Scientist: The surface this antibody Fv covers is a stretch of strands and neighboring loops on a cupin domain protein from Peptoniphilus.

The target is: MNFFEYRKESGVELEETIYENGYIKIIRIVSSGETTDFMESSMNEHVFLIQGKARITFENDKEIEMSAGDYILIEKNTRHRVSYTSSEPHCLWHCIYEKV

The starting binder is: VH: EVQLVESGGGLVQPGGSLRLSCAASGFNLSNHIMNWVRQAPGKGLEWVGEIGVAASPDTTHYAESVKGRFTISRDDSKNSLYLQMNSLKTEDTAVYYCARLYDWPPPRYSGSDYMNPWGQGTTVTVSS VL: DIVMTQTPLSLSVTPGQPASISCKSSQSLELPNGLLLLNWVLQKPGQSPQRLIYEGSKRDSGVPDRFSGSGSGTDFTLKISRVEAEDVGVYYCMQLLEPPTFGQGTKLEIK

The two are predicted to dock like this:
């Protein structure tokens, strides 16, 4: 799989599972202006922004700006939302969920 | 709505073969580990095997009782899962379910609903 | 394979009374971060199985709060605070550590 090769449809994030077992899940996400509602999980999420610019908003209005090459760990049970994603270029995310 | 529908069950003689199908709707089957689970008449649930996501094609695992006789495959263009059963034994008589068994975070949409869908099952009877 | 042992295998309960089902695993289902890889599955008469409890204690959508799951390590419990007629069926504990395995099932009946 070439991580930079994808087909993005307007208005819909592309989400593709690269690998999964009982302990980790590795996904690619392509976004272009899409944002999310507040969300959380019982799992740690390792978030790599490979391309584009984005903003993550936490509960209590703390915000983190991300640029291409940035990494953040979102610890389990942390409410957050993706509040901005760039469209030129598309945001290209690599996310790893772990149950450990 | 997330749904799994099995088909292809029937009556077969010992030593015979049968292919079960599982059609998925409401989600992309290629993004999830898929499982087959069976239930012999009057018995409990028994895991049969699993197939990994489409990007990881070499990740099939089987229960020892079916290893070498059963093969799980998928057709992503039809959003369908298959169970090829060969060298069938009377002990393979059961209702067969396809299911998503592993729990994972919801999609990036709010409120993930169907983390573990099960199909309605299809009956396989192996008798002479 | 991880062996899951349920007790009791059969339970007959007067409506409105509590019920308790025990599940033991042959090895710990608790990950270092405290996550429990244990689900409870209910199969109602004539129906396919469906998830009831996940991660040891979290209720699936639409599951009444009279159901509660608890436990740690190798010992897990499903409790029903007040059994209702709609609760009849077979309850299975299931581990998700690897590969998935099920308890023998506990048949819940109303007497």
């Amino acid at each position: 799989m070439n991580f930079f090769e994808y087909r993005k449809e307007s208005g819909v994030e592309l989400e593709e599972t690269i690998y999964e077992n009982g302990y980790i899940k590795i996904i690619r996400i392509v976004s272009s202006g899409e944002t999310t509602d507040f969300m959380e999980s019982s799992m740690n999420e390792h978030v790599f922004l490979i391309q584009g610019k984005a903003r993550i908003t936490f509960e209590n209005d703390k915000e983190i700006e991300m640029s291409a090459g940035d990494y953040i760990l979102i610890e389990k049970n942390t409410r957050h939302r993706v509040s901005y994603t760039s469209s030129e270029p598309h945001c290209l995310w690599h996310c790893i969920y772990e149950k450990v | 709505e997330v749904q799994l529908v099995e088909s292809g069950g029937g009556l077969v003689q010992p030593g015979g073969s049968l292919r079960l199908s599982c059609a998925a709707s409401g989600f992309n089957l290629s993004n999830h580990i898929m499982n087959w689970v069976r239930q012999a008449p009057g018995k409990g649930l028994e895991w049969v095997g699993e197939i990994g996501v489409a990007a990881s094609p070499d990740t099939t695992h089987y229960a020892e009782s079916v290893k070498g006789r059963f093969t799980i495959s998928r057709d992503d263009s039809k959003n369908s899962l298959y169970l090829q059963m060969n060298s069938l034994k009377t002990e393979d008589t059961a209702v067969y379910y396809c299911a998503r068994l592993y729990d994972w975070p919801p999609p990036r949409y709010s409120g993930s609903d169907y983390m573990n869908p099960w199909g309605q099952g299809t009956t396989v009877t192996v008798s002479s | 394979d991880i062996v899951m042992t349920q007790t009791p295998l059969s339970l007959s309960v007067t409506p409105g009374q509590p019920a308790s089902i025990s599940c033991k695993s042959s090895q710990s289902l608790e990950l270092p971060n405290g996550l429990l890889l244990l689900n409870w599955v209910l199969q109602k008469p004539g129906q396919s199985p469906q998830r009831l409890i996940y991660e040891g204690s979290k209720r699936d959508s639409g599951v009444p709060d009279r159901f509660s799951g608890s436990g740690s390590g190798t010992d897990f419990t499903l409790k029903i605070s007040r059994v209702e007629a709609e609760d009849v069926g077979v309850y299975y504990c299931m581990q998700l550590l690897e590969p998935p395995t099920f308890g023998q099932g506990t048949k819940l009946e109303i007497k």

Colleague: All structures and binding effects here come from computer modelling, not measurement. Numbering is sequential along each chain. Binder residues carry VH or VL, and the others belong to the target. Each mutant is compared with the template, the best design so far.

Scientist: With threonine in place of VH Val53, would binding suffer?

Colleague: Yes, predicted binding suffers. This CDR-H2 valine rests against the target's Thr17 and Ile18. Threonine has a similar shape but trades a methyl for a hydroxyl, which may suit that contact less well. The mutant has no reliable pose to confirm this.

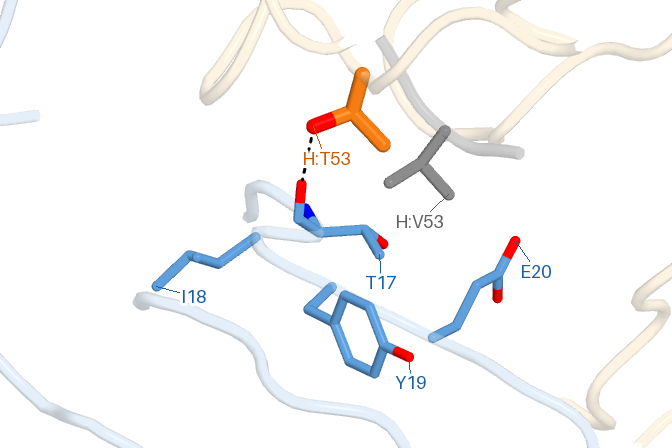
Threonine in place of VH Val53 near Thr17 and Ile18, with the old side chain gray, the new one orange and target residues blue. Dashes in these pictures mark polar contacts in a single prediction; some don't hold up in repeat predictions, and the text doesn't count them.

Scientist: Should I prioritize arginine in place of VL Leu37?

Colleague: No, predicted binding falls. The CDR-L1 leucine only grazes Gly22, Tyr23 and Lys99. A positive charge near that lysine could be unfavorable, though the mutant's placement is uncertain.

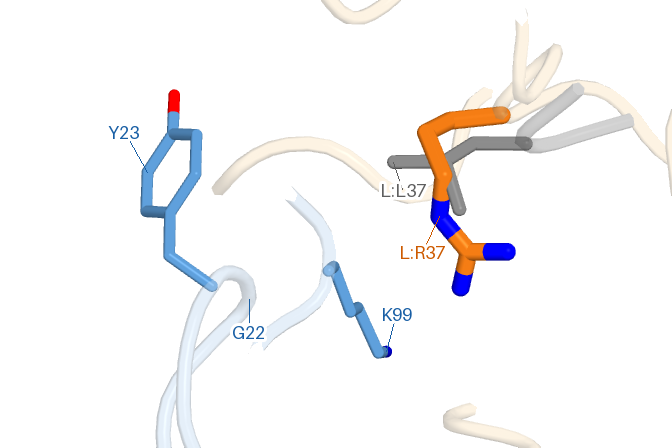
Arginine in place of VL Leu37, with target Gly22, Tyr23 and Lys99.

Scientist: Where does tryptophan in place of VL Leu97 stand against the template?

Colleague: About level in the predictions, so leucine stays. In CDR-L3 it lies against Tyr23, which the larger tryptophan merely brushes. VL Asn33 also loses its hydrogen bond to the Lys99 backbone.

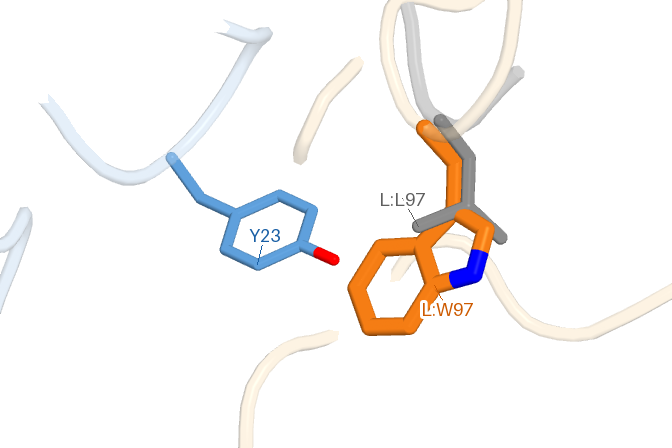
Tryptophan in place of VL Leu97 beside target Tyr23, with the old binder overlaid on the new pose.

Scientist: Would phenylalanine in place of VH Ser56 hurt binding?

Colleague: Yes, it is expected to. The CDR-H2 serine hydrogen-bonds to the backbone of Ile18, which a phenyl ring cannot do. That loss or the added bulk may be responsible, but no dependable pose emerges.

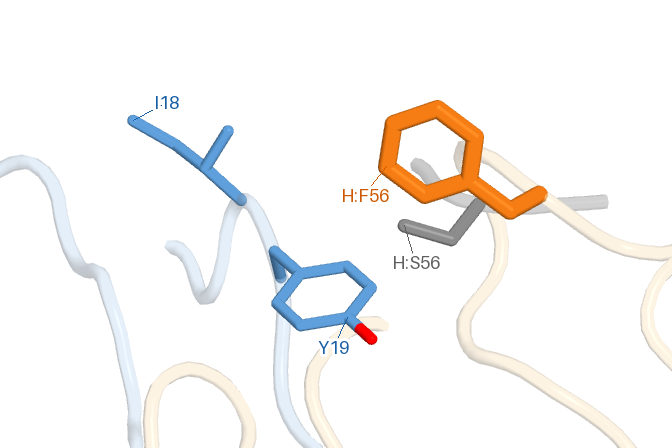
Phenylalanine in place of VH Ser56, overlaid on the earlier pose near target Ile18 and Tyr19.

Scientist: Is asparagine in place of VL Leu31 worth prioritizing?

Colleague: Not particularly; predicted binding is about unchanged, and the template stays. The CDR-L1 leucine touches Tyr23 and Lys99. Asparagine keeps the tyrosine contact and hydrogen-bonds to the Lys99 backbone. Elsewhere, VL Asn33 gains a bond to Glu98 while VH Ala55 leaves Ile18, so gains and losses may cancel.

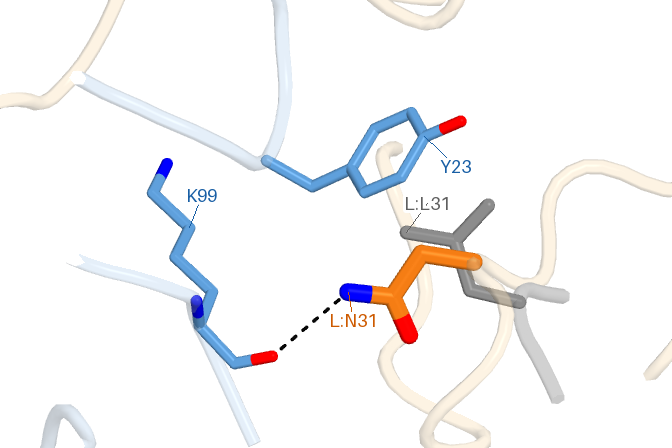
Asparagine in place of VL Leu31 near target Tyr23 and Lys99, with the old binder overlaid on the new pose.

Scientist: How does phenylalanine in place of VH Trp104 compare?

Colleague: It is predicted to fall behind. This CDR-H3 tryptophan nestles among Glu20, Tyr23, Ile24, Lys25, Met43, Tyr97 and Lys99. A smaller ring probably fills that space less well, although the mutant cannot be placed with confidence.

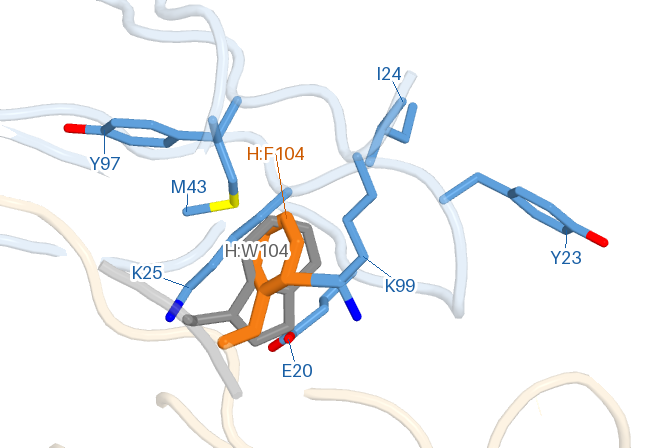
Phenylalanine in place of VH Trp104, with target residues including Glu20, Met43 and Tyr97.

Scientist: Suppose we combine proline in place of VH Gly111, asparagine in place of VH Tyr114, lysine in place of VH Met115 and glycine in place of VL Asn33. Would binding suffer?

Colleague: No, predicted binding improves greatly, and this becomes the template. VL Asn33 bonds to the Lys99 backbone and touches Val100. The glycine instead uses its own backbone to hydrogen-bond with Lys76 and the Val100 backbone, which VL Gly34 now bonds to as well.

The mutated CDR-H3 positions make no lasting target contact before or after, but might reshape their loop. VH Arg108 gains a backbone bond to Glu15 and VH Tyr109 reaches Val12, while VH Tyr102 and VH Asp103 lose contacts. No single mutation can take the credit.

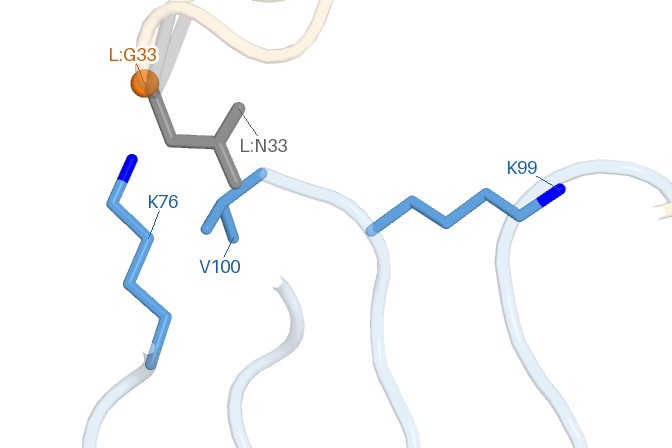
Glycine in place of VL Asn33, with target Lys76, Lys99 and Val100.

Scientist: On this template, should I prioritize threonine in place of VH Val53?

Colleague: No, computed binding falls again. Threonine keeps valine's contact with Thr17 and adds hydrogen bonds to the Thr17 and Ile18 backbones. However, VH Trp104 loses its hold on Glu20, and VH Asn31 its bond to the Glu15 backbone. The local gains seem to carry a greater cost elsewhere.

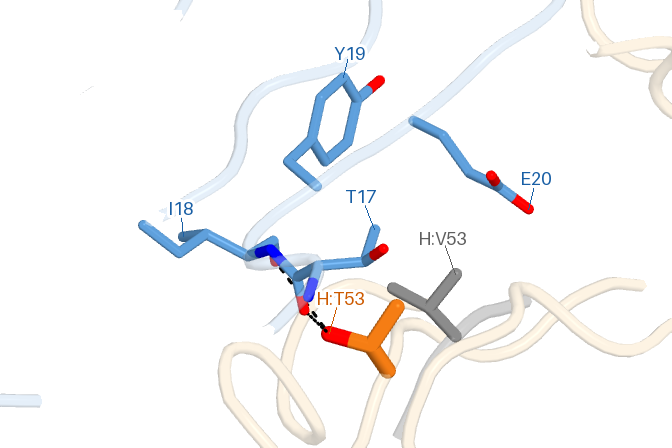
Threonine in place of VH Val53, with target Thr17 through Glu20.

Scientist: Where does proline in place of VL Leu35 stand?

Colleague: Far behind in predicted binding. Both residues touch Lys99, but only leucine makes a backbone hydrogen bond with Val100, and the mutant also loses the bond between VL Gly33 and Val100. Proline lacks an amide hydrogen and restricts the backbone, which plausibly disrupts this stretch of CDR-L1.

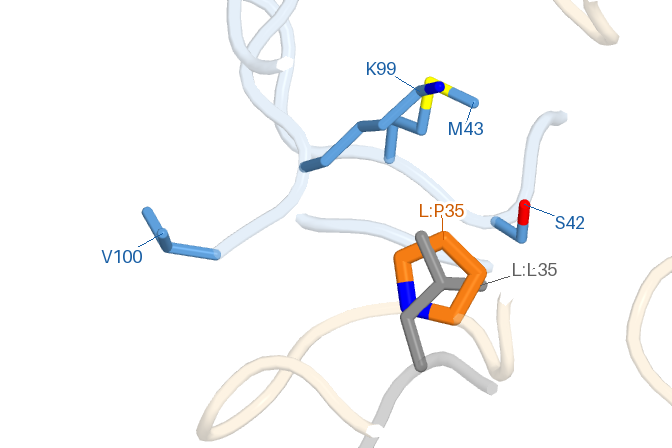
Proline in place of VL Leu35, with target Ser42, Met43, Lys99 and Val100.

Scientist: Would phenylalanine in place of VH Tyr109 weaken binding?

Colleague: No, modelled binding improves, and the mutation joins the template. The tyrosine lies against Val12, Glu13 and Glu15. Phenylalanine moves into a pocket lined by Ile29, Ser31, Glu34, Thr35, Thr36, Val82, Thr85 and Trp93, probably because a ring without a hydroxyl is easier to bury. Next door, VH Arg108 switches its salt bridge from Glu13 to Glu45 and hydrogen-bonds to His80.

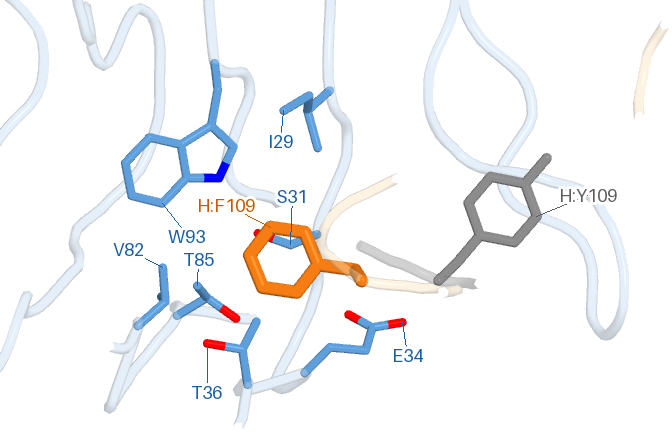
Phenylalanine in place of VH Tyr109, with target residues including Ile29, Val82 and Trp93.

Scientist: Should I prioritize a mutant with glutamate in place of VH Ile33, serine in place of VH Arg108, and glycine in place of both VH Phe109 and VH Pro111?

Colleague: No, predicted binding drops sharply. The pocket contacts and the Glu45 salt bridge vanish, leaving VH Ser108 and VH Gly109 just skimming Glu40. VH Glu33 still touches Glu20, and VH position 111 still has no stable contact. Losing the large side chains is a likely cause, though the mutations are not separated here.

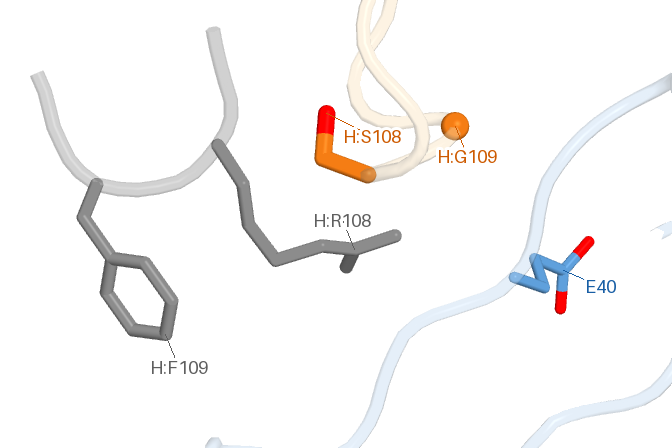
Serine in place of VH Arg108 and glycine in place of VH Phe109 near target Glu40, with the old binder overlaid on the new pose.

Scientist: How does leucine in place of VH Ala55 measure up?

Colleague: Roughly level in the predictions, so alanine stays. Leucine keeps this CDR-H2 position's contact with Ile18 and also reaches Met1, while VH Phe109 loses touch with Thr85. There appears to be room for bulk, but little reward.

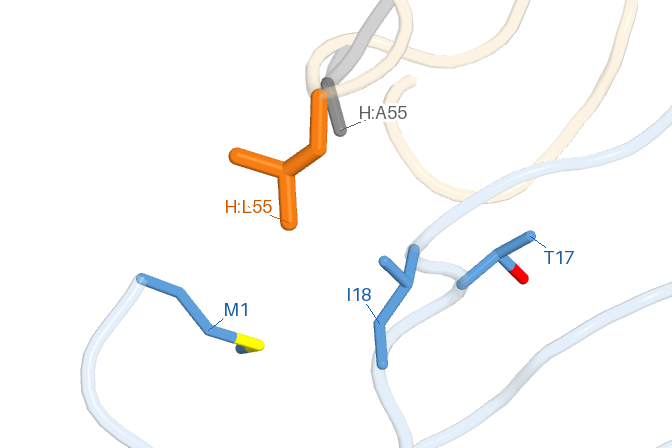
Leucine in place of VH Ala55, with target Met1, Thr17 and Ile18.

Scientist: Would binding suffer with serine in place of VH Ile33, phenylalanine in place of VH Trp104, proline in place of VL Leu35 and isoleucine in place of VL Leu97?

Colleague: Yes, the predicted loss is large. In the template, these positions cover Glu20, the site around Met43 and Tyr97, Lys99 and Tyr23. The mutant gives no trustworthy pose. The phenylalanine and proline are suspects, since each is unfavorable alone on an earlier template.

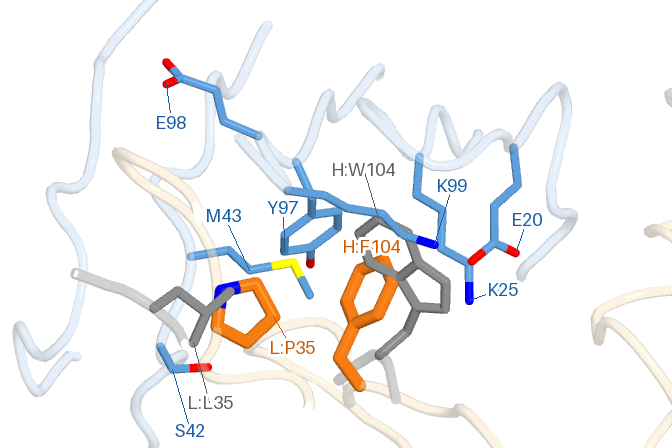
Phenylalanine in place of VH Trp104 and proline in place of VL Leu35, with target residues including Glu20, Tyr97 and Lys99.

Scientist: Should I favor combining lysine in place of VH Ile33, tryptophan in place of VL Leu31, aspartate in place of VL Pro32 and tyrosine in place of VL Leu37?

Colleague: No, expected binding falls steeply. The lysine only grazes Glu20, where isoleucine sits snugly. The tryptophan keeps Lys99 and Val100 but loses Tyr23, and the aspartate, like the proline, hardly reaches the target. The tyrosine gains firmer contact with Lys99, yet VL Leu35 loses its own, and VL Gly34 loses its bond to Val100. Crowding in CDR-L1 may contribute.

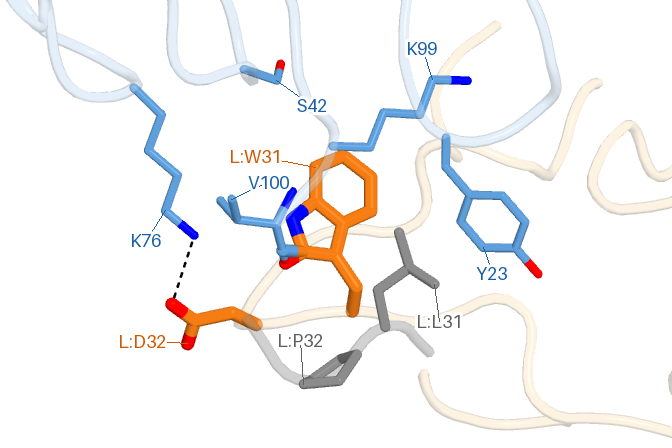
Tryptophan in place of VL Leu31 and aspartate in place of VL Pro32, with target residues including Tyr23, Lys76 and Val100.

Scientist: Where does proline in place of VH Phe109 land?

Colleague: Far behind the template, as computed. Phenylalanine fills the pocket by Ile29, Val82 and Trp93, whereas proline makes no persistent contact. VH Pro105 also leaves Ser41 and Tyr97. An empty pocket and an altered loop probably both matter.

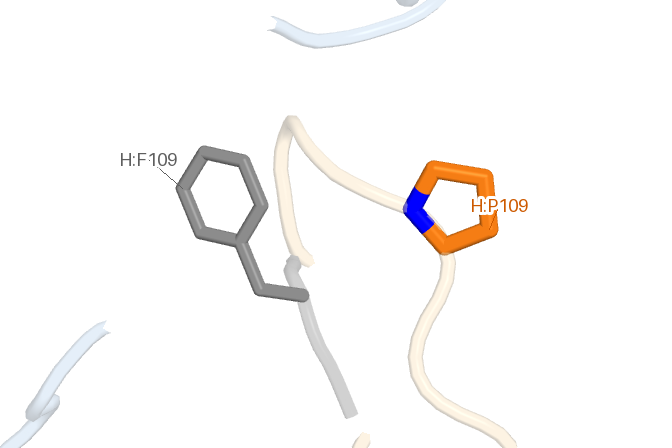
Proline in place of VH Phe109, with the old binder overlaid on the new pose and no target residue close enough to draw.

Scientist: Would tyrosine in place of VH Trp104 cost binding?

Colleague: Yes, predicted binding suffers greatly. Tyrosine touches the same residues, trading tryptophan's hydrogen bond to Glu20 for bonds to the Asn21, Tyr23 and Ile24 backbones. Those contacts alone hardly explain the drop. But VH Arg108 loses His80 and VH Phe109 loses Ser31, suggesting that tryptophan helps position the rest of CDR-H3.

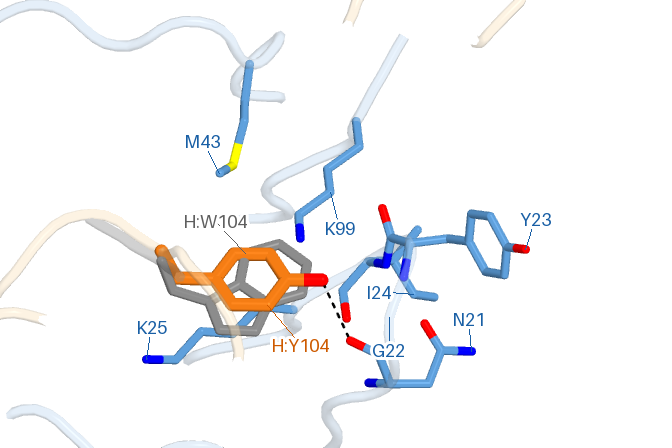
Tyrosine in place of VH Trp104, with target residues including Asn21, Tyr23 and Ile24.

Scientist: Which design comes out best overall?

Colleague: The one carrying VH Phe109, VH Pro111, VH Asn114, VH Lys115 and VL Gly33. It is predicted to bind far better than the start, with a confidently modelled interface.

Its sequence is: VH: EVQLVESGGGLVQPGGSLRLSCAASGFNLSNHIMNWVRQAPGKGLEWVGEIGVAASPDTTHYAESVKGRFTISRDDSKNSLYLQMNSLKTEDTAVYYCARLYDWPPPRFSPSDNKNPWGQGTTVTVSS VL: DIVMTQTPLSLSVTPGQPASISCKSSQSLELPGGLLLLNWVLQKPGQSPQRLIYEGSKRDSGVPDRFSGSGSGTDFTLKISRVEAEDVGVYYCMQLLEPPTFGQGTKLEIK

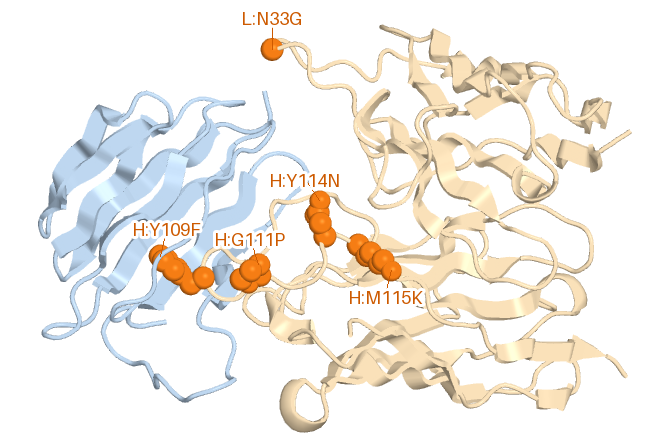
The whole final complex, with the target pale blue, the binder pale orange and side chains that differ from the start as orange spheres.

Scientist: So what does this target want from a binder?

Colleague: The predictions favor a CDR-H3 with tryptophan at VH 104 between Glu20, Met43 and Tyr97, and phenylalanine at VH 109 in the pocket by Trp93. VH Arg108 pairs with Glu45, though its contribution is never isolated. They also favor a CDR-L1 whose backbone can bond to Val100, with leucine at VL 35 and glycine at VL 33, the latter supported only as part of a group. Along the target strand at Thr17, VH Asn31 supplies hydrogen bonds, and nonpolar valine is preferred to threonine at VH 53.

They argue against smaller rings at VH 104, proline at VH 109 or VL 35 and, on the starting design, phenylalanine at VH 56 or arginine at VL 37. Extra bulk at VH 55 or VL 97 brings no predicted gain, and new hydrogen bonds seem to help little when they displace the main contacts.